# A nanobody on the helices of an MgtE domain-containing protein

The binder covers a mostly helical surface where acidic side chains lie among leucines and an isoleucine, with asparagines at one edge. This surface belongs to a Clostridium protein annotated as a magnesium transporter MgtE intracellular domain-containing protein. The binder is a 118-residue nanobody. Structures and outcomes alike come from computation, not from an assay.

Target sequence: MAEEKKKEKLLKRNLKTSDLFSFTRIIKKMNMKKELKEIAKDVTGKTEKEKKQALLGLRADLMLLFVENIGNAEQEIYRFLGSLSDKEAQEIADQSPKDTFAMLGEIMDDESFGDFLSTALK

Starting nanobody: EVQLVESGGGVVQPGGSLRLSCAASGFTISRHWMAWYRQAAGIERELIASIFVSGYTRYVDSVKGRFTISRDNSENTMYLQMNSLRAEDTGLYYCARKSLSAGGKDYWGQGTLVTVSS

Structure prediction before any mutation:
Amino acid sequence: MAEEKKKEKLLKRNLKTSDLFSFTRIIKKMNMKKELKEIAKDVTGKTEKEKKQALLGLRADLMLLFVENIGNAEQEIYRFLGSLSDKEAQEIADQSPKDTFAMLGEIMDDESFGDFLSTALK
Amino acid sequence: EVQLVESGGGVVQPGGSLRLSCAASGFTISRHWMAWYRQAAGIERELIASIFVSGYTRYVDSVKGRFTISRDNSENTMYLQMNSLRAEDTGLYYCARKSLSAGGKDYWGQGTLVTVSS
Repeated sequence: MAEEKKKEKLLKRNLKTSDLFSFTRIIKKMNMKKELKEIAKDVTGKTEKEKKQALLGLRADLMLLFVENIGNAEQEIYRFLGSLSDKEAQEIADQSPKDTFAMLGEIMDDESFGDFLSTALK
Repeated sequence: EVQLVESGGGVVQPGGSLRLSCAASGFTISRHWMAWYRQAAGIERELIASIFVSGYTRYVDSVKGRFTISRDNSENTMYLQMNSLRAEDTGLYYCARKSLSAGGKDYWGQGTLVTVSS
């Protein structure tokens, strides 16, 4: 039986209330509210277990949606990730794509993410 | 050129079954959000089932447990298995490729007719 190893986090903190405003502006600038609402149908009004299962099942779709629309909000995303990782926006812009996807994965693993998504799409 | 071609529609008695097919060309079906819609006479098209890139599926309540959406990536084809059909399931059935890009275009087939009557 393989022992689960603790993954080293790239983000330095969890999501907080002020991040909701930044997240909402990113969603607006990416102009993908319609697409995100389709995903959010499985988290709104659901139990925490149902929300967690839906978000795990749709993880690849969330990543793909991000990739398809990142160019609309590139600088905002760099600043957002920079704030969460104690880095400058340019450091995020210059890092490997692997690190950027890992940071996005950490955001999706945050316990508040489902509520962030639901709130931002109102 | 993106094309979607539905087939498998027909006339069936209540309680019967049909399997619809949506053959896709010009794109890889597993890389897109795909859906089935239906349109009854005098009513707007309604979404009835979706399959996402991950394979996650969603259904509207009226078909849940009776219809199954699936895809065969080797055949680049999406399916809708319809069981326990009812008169209210009568309509023109469309497959669709839903846009992942903001402001992007959805693509539609021409539809296949399903009639449920005794």

Numbering is sequential along each chain and follows no antibody scheme. Each round makes substitutions in the parent, the best design so far, and is judged against it.

## The acidic patch and its neighbours

Round 1 pairs R58K with L100D. Binder R58, in CDR2, forms salt bridges with target E38 and D42, while binder L100, in CDR3, rests against target L64 and E68. The computed result is much weaker binding, and the parent stays. The variant cannot be placed reliably. Lysine may span the two acids less well than arginine, and aspartate may be repelled by target E68, but this round cannot separate the effects.

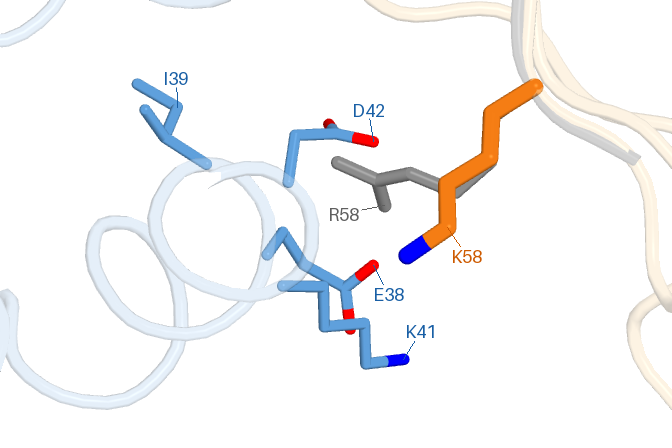
R58K laid onto the parent's pose near target E38, K41 and D42, with the old side chain gray, the new one orange and target residues blue. The close-ups each come from a single predicted structure, whose polar contacts are dashed; the description keeps to bonds found in a majority of the models.

Round 2 makes F52V and S99H. Binder F52, in CDR2, lies on target L58 and D61, and binder S99, in CDR3, only grazes target E35. Against the parent, the prediction is worse, and both are dropped. No dependable pose emerges. Valine plausibly leaves a gap where the ring sat, though the histidine may also contribute.

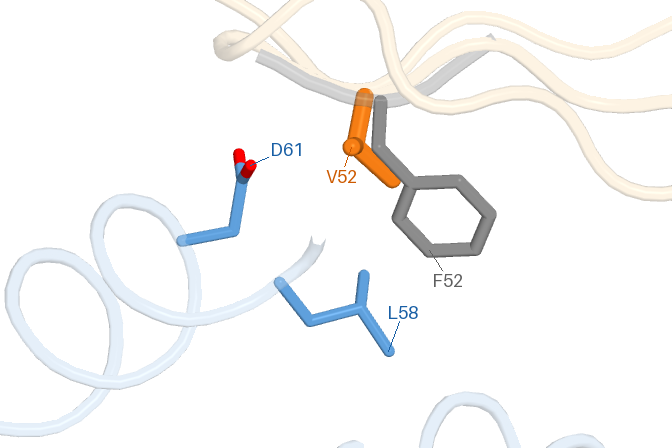
F52V beside target L58 and D61.

Round 3 alters the binder by V53I, at a CDR2 residue that touches target L64 and hydrogen bonds through its backbone to target D61. The predicted grip stays about as it was, and valine is retained. Isoleucine makes the same contacts, so its extra carbon apparently reaches nothing new.

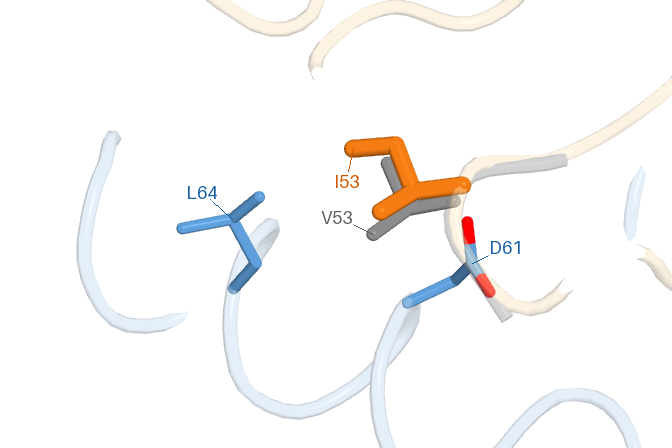
V53I beside target D61 and L64.

Round 4 tries R31L in CDR1, where the arginine just brushes target L64. In predicted binding, the variant is essentially unchanged, and it is not carried forward. Leucine is equally marginal, suggesting that this position is too peripheral for the loss of charge to matter.

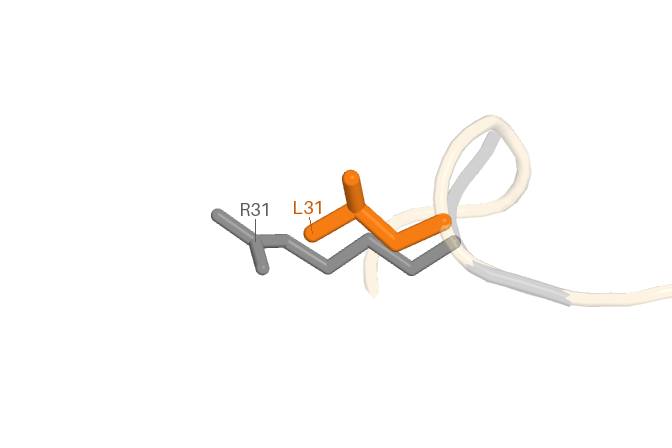
R31L, with no target residue close enough to be drawn.

## Around target D61 and L64

Round 5 combines W33Y and L100F. Binder W33, in CDR1, sits against target E35, E38, I39 and D61 and hydrogen bonds to D61. Binder L100 meets target L64 and E68. The variant's modelled affinity falls far below the parent's, and it is set aside. There is no trustworthy pose to inspect. Tyrosine may cover less surface than tryptophan, but this round alone cannot assign the loss.

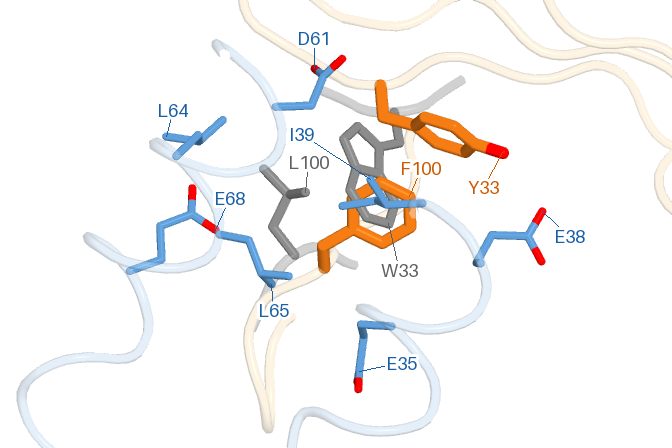
W33Y and L100F among target E35, E38, I39, D61, L64 and E68.

Round 6 makes S54K in CDR2. Binder S54 hydrogen bonds to the backbone of target G57, and to target D61 through both side chain and backbone. Computed binding is much weaker, so serine stays. The variant has no settled placement. Although lysine complements an aspartate in charge, it probably cannot fit where a small hydroxyl makes such close bonds.

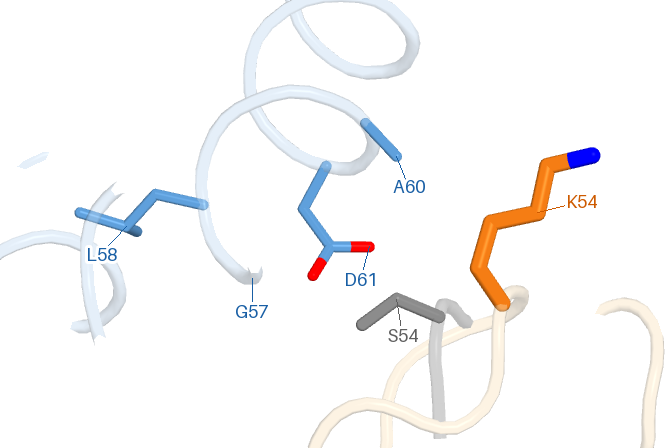
S54K near target G57, L58, A60 and D61.

Round 7 takes L100D alone, replacing the binder leucine that lies on target L64 and E68. Relative to the parent, it is predicted to be far worse and is discarded. Its pose is uncertain, but a carboxylate between a leucine and a glutamate likely sacrifices nonpolar contact and adds repulsion. This substitution could account for round 1 by itself, leaving the effect of R58K unknown.

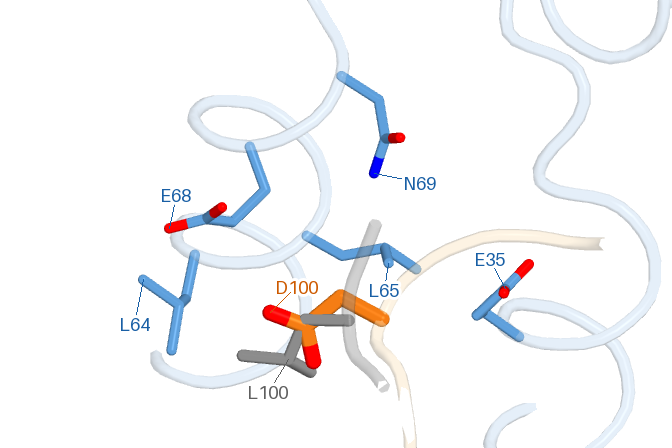
L100D laid onto the parent's pose, near target L64, L65, E68 and N69.

Round 8 alters the binder by W33Y and Y56W. Binder W33 spans target E35, E38, I39 and D61. Binder Y56, in CDR2, hydrogen bonds to target D42 and lies along target A54, G57 and L58. The expected grip loosens greatly, and the parent stands. No reliable complex is found. Tryptophan at binder position 56 lacks the hydroxyl and adds bulk, which may hurt, but W33Y is also a candidate.

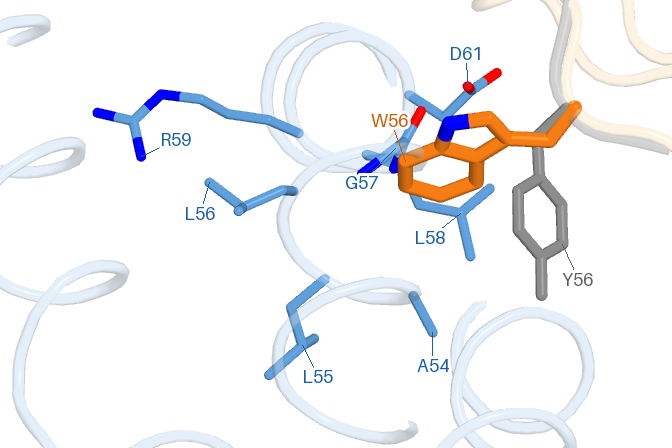
Y56W laid onto the parent's pose, near target A54, G57, L58 and D61.

## CDR3 and the surface near target E68

Round 9 joins L100F with K105R, both in CDR3. Binder L100 touches target L64 and E68, whereas binder K105 has no consistent partner. Predicted binding is improved, and this variant becomes the parent.

Binder F100 keeps the leucine's contacts, including a backbone hydrogen bond to target N69, and also reaches target I39, D61 and L65. Binder R105 still makes no lasting contact. Elsewhere, binder F52 and R58 pick up target I39, while binder W33 loses its hydrogen bond to target D61. The ring's wider reach is a plausible cause, though it is not isolated. Its acceptance here also casts suspicion on W33Y in round 5.

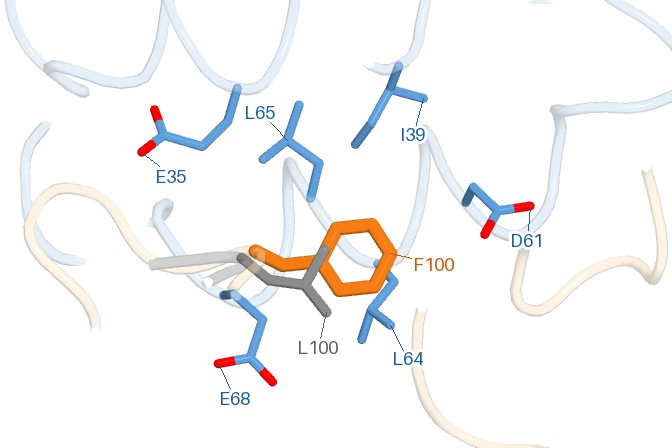
L100F among target I39, D61, L64, L65 and E68.

Round 10 makes S99R, F100H and S101A. In the parent, binder S99 skims target E35, binder F100 covers the patch around target L64 and L65, and binder S101 hydrogen bonds to target E68. Against the parent, the prediction is better, and all three are carried forward.

Binder R99 forms a salt bridge with target E35 and leans on target M32. Binder H100 touches target L64 and takes over hydrogen bonding to target E68, which binder A101 scarcely reaches. Binder W33 regains its bond to target D61. Polar pairing with the two glutamates may outweigh the lost phenylalanine packing, but the gain belongs to the set.

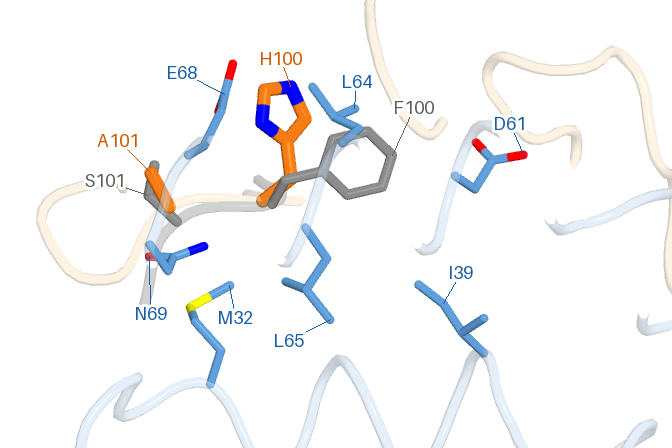
F100H and S101A near target M32, L64, E68 and N69.

Round 11 introduces F52V, R58Y and H100V. Binder F52 contacts target I39, L58 and D61, binder R58 pairs with target E38 and D42, and binder H100 bonds to target E68. Computed binding is far weaker, and none is kept. The variant's position on the target is unresolved. Removing a packing ring, the salt bridges and a hydrogen bond together offers several possible causes.

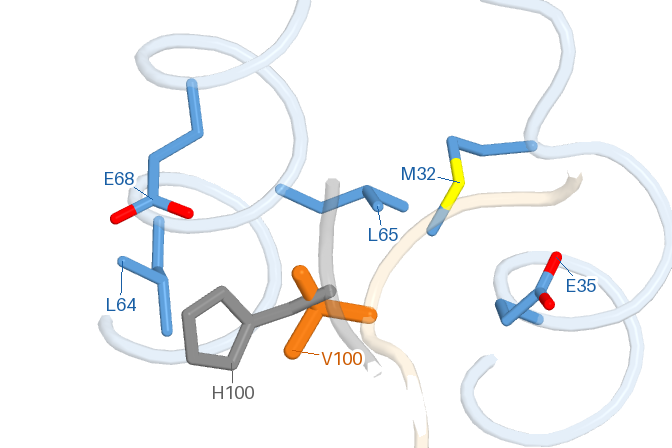
H100V laid onto the parent's pose, near target L64, L65 and E68.

Round 12 tries H100F with A102V. Binder H100 hydrogen bonds to target E68 and, by its backbone, to target N69, while binder A102 nestles against target N31 and M32. Compared with the parent, the pair is predicted to be far worse and is dropped.

Binder F100 lies on target L64, L65 and E68 but makes neither hydrogen bond, and binder V102 and R99 both lose target M32. Since phenylalanine is accommodated in round 9, the branched valine may be displacing the loop. Alternatively, histidine may matter more now that binder S101 is gone.

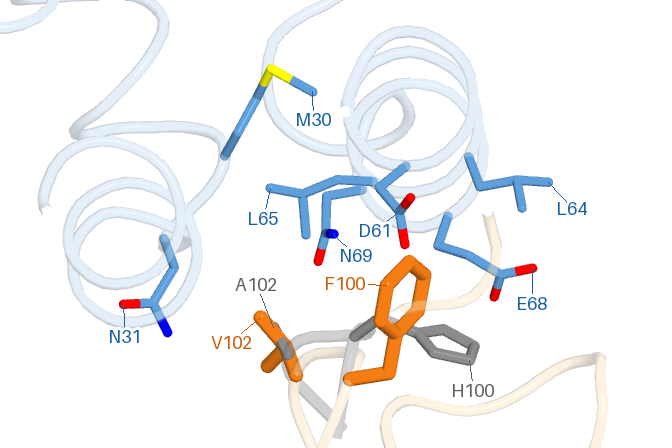
H100F and A102V near target N31, L64, L65, E68 and N69.

## CDR2 along target L58 to L65

Round 13 alters the binder by S54L and R99Y. Binder S54 bonds to target G57 and D61, and binder R99 engages target M32 and E35. The modelled grip is greatly loosened, and the parent is retained. The nanobody adopts a different pose, with its L54 on target I39, L58 and D61 and its Y99 hardly reaching target L56. Losing both the hydroxyl and the salt bridge may remove what holds the original orientation.

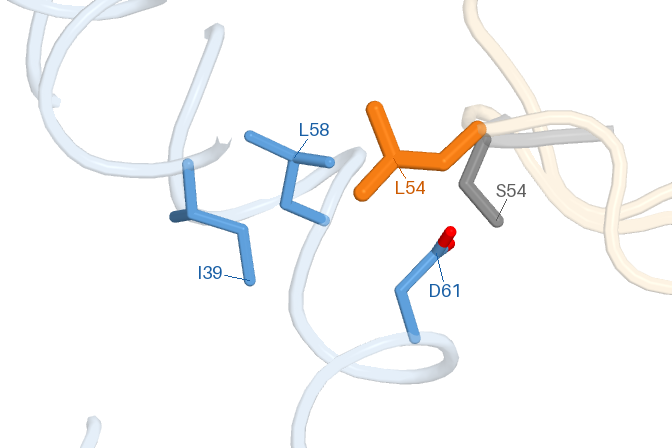
S54L near target I39, L58 and D61, with the parent laid onto the variant's pose.

Round 14 pairs S54N with R58M, changing the binder serine that bonds to target D61 and the binder arginine that bridges target E38 and D42. Predicted binding is severely impaired, so neither is adopted. No pose is firm enough to supply contacts. Methionine cannot form salt bridges, and asparagine may be too large for the serine's niche; either could be responsible.

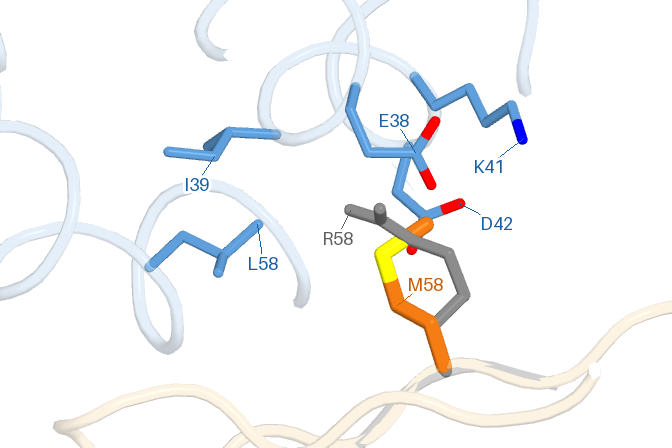
R58M laid onto the parent's pose, near target E38, I39, K41 and D42.

Round 15 makes V53Y. In the current parent, binder V53 contributes only a backbone hydrogen bond to target D61. The variant's expected affinity rises above the parent's, and it becomes the new parent.

Binder Y53 keeps that bond and lays its ring over target D61, L64 and L65. Binder W33 trades its contacts with target D61 and L65 for target E38, which the binder's framework residue L47 now also touches. The aromatic ring probably covers nonpolar surface that valine, and the isoleucine of round 3, are too short to reach.

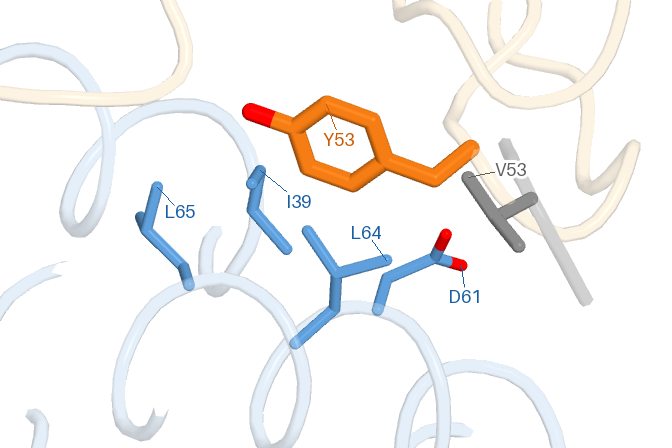
V53Y beside target I39, D61, L64 and L65.

## The edge from target N31 to E38

Round 16 combines W33Y and H100L. Binder W33 rests on target E35, E38 and I39, and binder H100 on target E68. The computation gives much weaker binding, and the parent stays.

Binder Y33 hydrogen bonds to target E38 but loses target E35 and I39, while binder L100 shifts to target L64 and L65. Every variant containing W33Y fares far worse, which suggests that the broad indole matters, although that substitution is never tested alone.

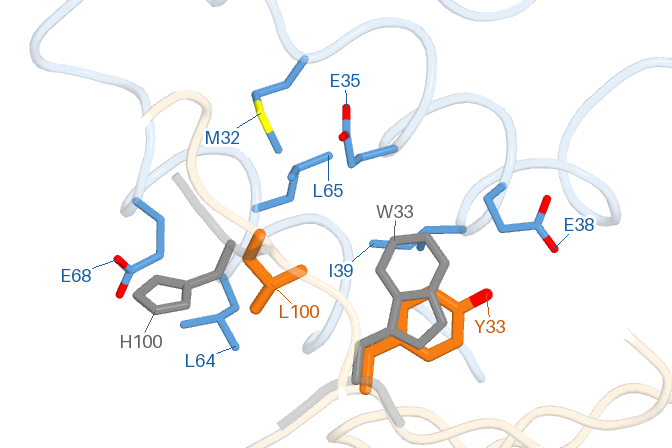
W33Y and H100L among target E35, E38, I39, L64, L65 and E68.

Round 17 makes R99S, restoring the starting residue. Binder R99 forms a salt bridge with target E35, lies against target M32 and hydrogen bonds to the backbone of target N31. Against the parent, the prediction is worse, and arginine is kept. Serine makes only glancing contact with target E35, and binder F52 and R58 lose target I39. This single change supports a contribution from the arginine, probably through both charge and length.

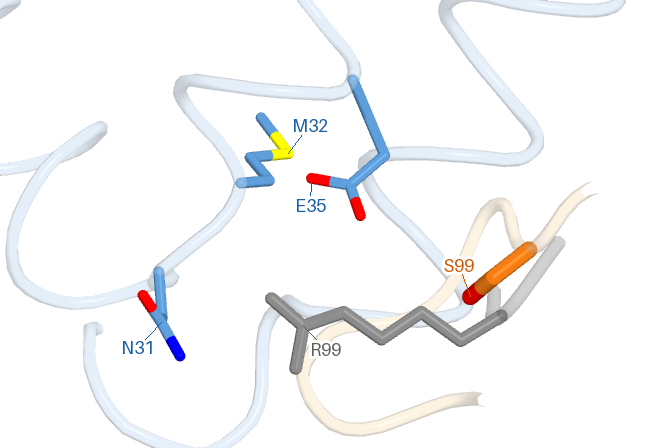
R99S beside target N31, M32 and E35.

Round 18 alters the binder by A102I, where alanine sits against target N31 and M32 and bonds through its backbone to target N69. The predicted grip is much looser, and alanine stays. Isoleucine retains target N31 and N69 but loses target M32, a small change that does not fully explain so large a drop. Valine shows the same pattern in round 12, so there may be little room for a branched side chain.

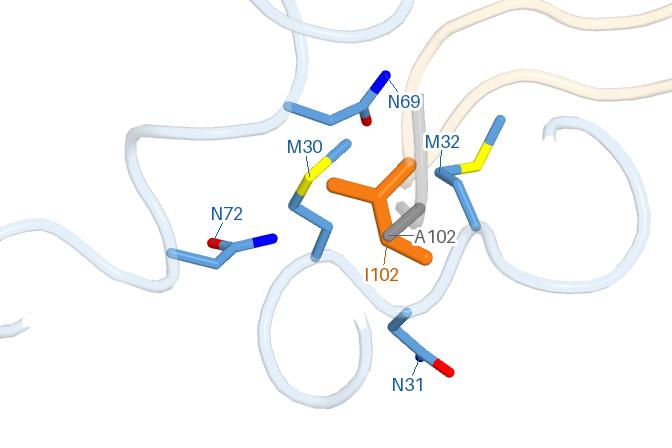
A102I near target M30, N31, M32, N69 and N72.

## The whole interface

The best design is the one from round 15, which differs from the start by V53Y, S99R, L100H, S101A and K105R. It is predicted to bind far better than the starting nanobody, and its interface is modelled with confidence.

Final nanobody: EVQLVESGGGVVQPGGSLRLSCAASGFTISRHWMAWYRQAAGIERELIASIFYSGYTRYVDSVKGRFTISRDNSENTMYLQMNSLRAEDTGLYYCARKRHAAGGRDYWGQGTLVTVSS

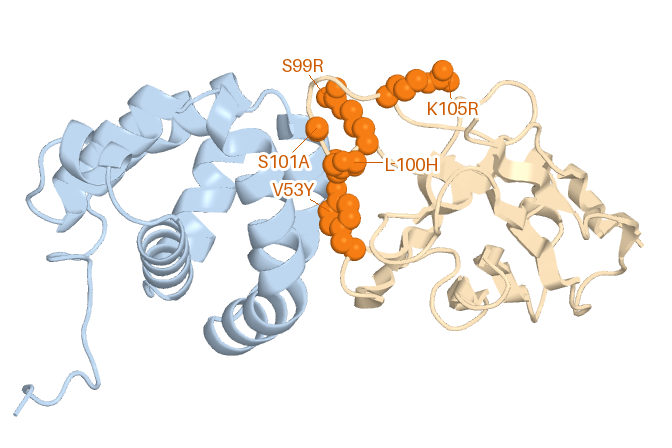
The final complex, with the target pale blue, the binder pale orange and the side chains that differ from the start as orange spheres.

The predictions favor a binder that meets the target's acids with well-placed cations and hydrogen bond donors. Binder R58 pairs with target E38 and D42, binder R99 with target E35, and the small hydroxyl of binder S54 with target D61. Between these anchors they favor aromatic rings: binder W33 and F52 over target I39, binder Y56 along target L58, and binder Y53 over target L64 and L65. At binder position 100, histidine and phenylalanine each appear in an improved design, and the choice may depend on their neighbours. The support for binder W33, F52, Y56 and R58 is less direct, since they change only in combinations.

Binder position 31 seems indifferent to the one swap tried. The predictions argue against shrinking the rings at binder positions 33 and 52 or removing either salt-bridging arginine. Above all, they disfavor an acid at binder position 100 and bulkier replacements for binder S54 and A102, where small side chains appear to fit best.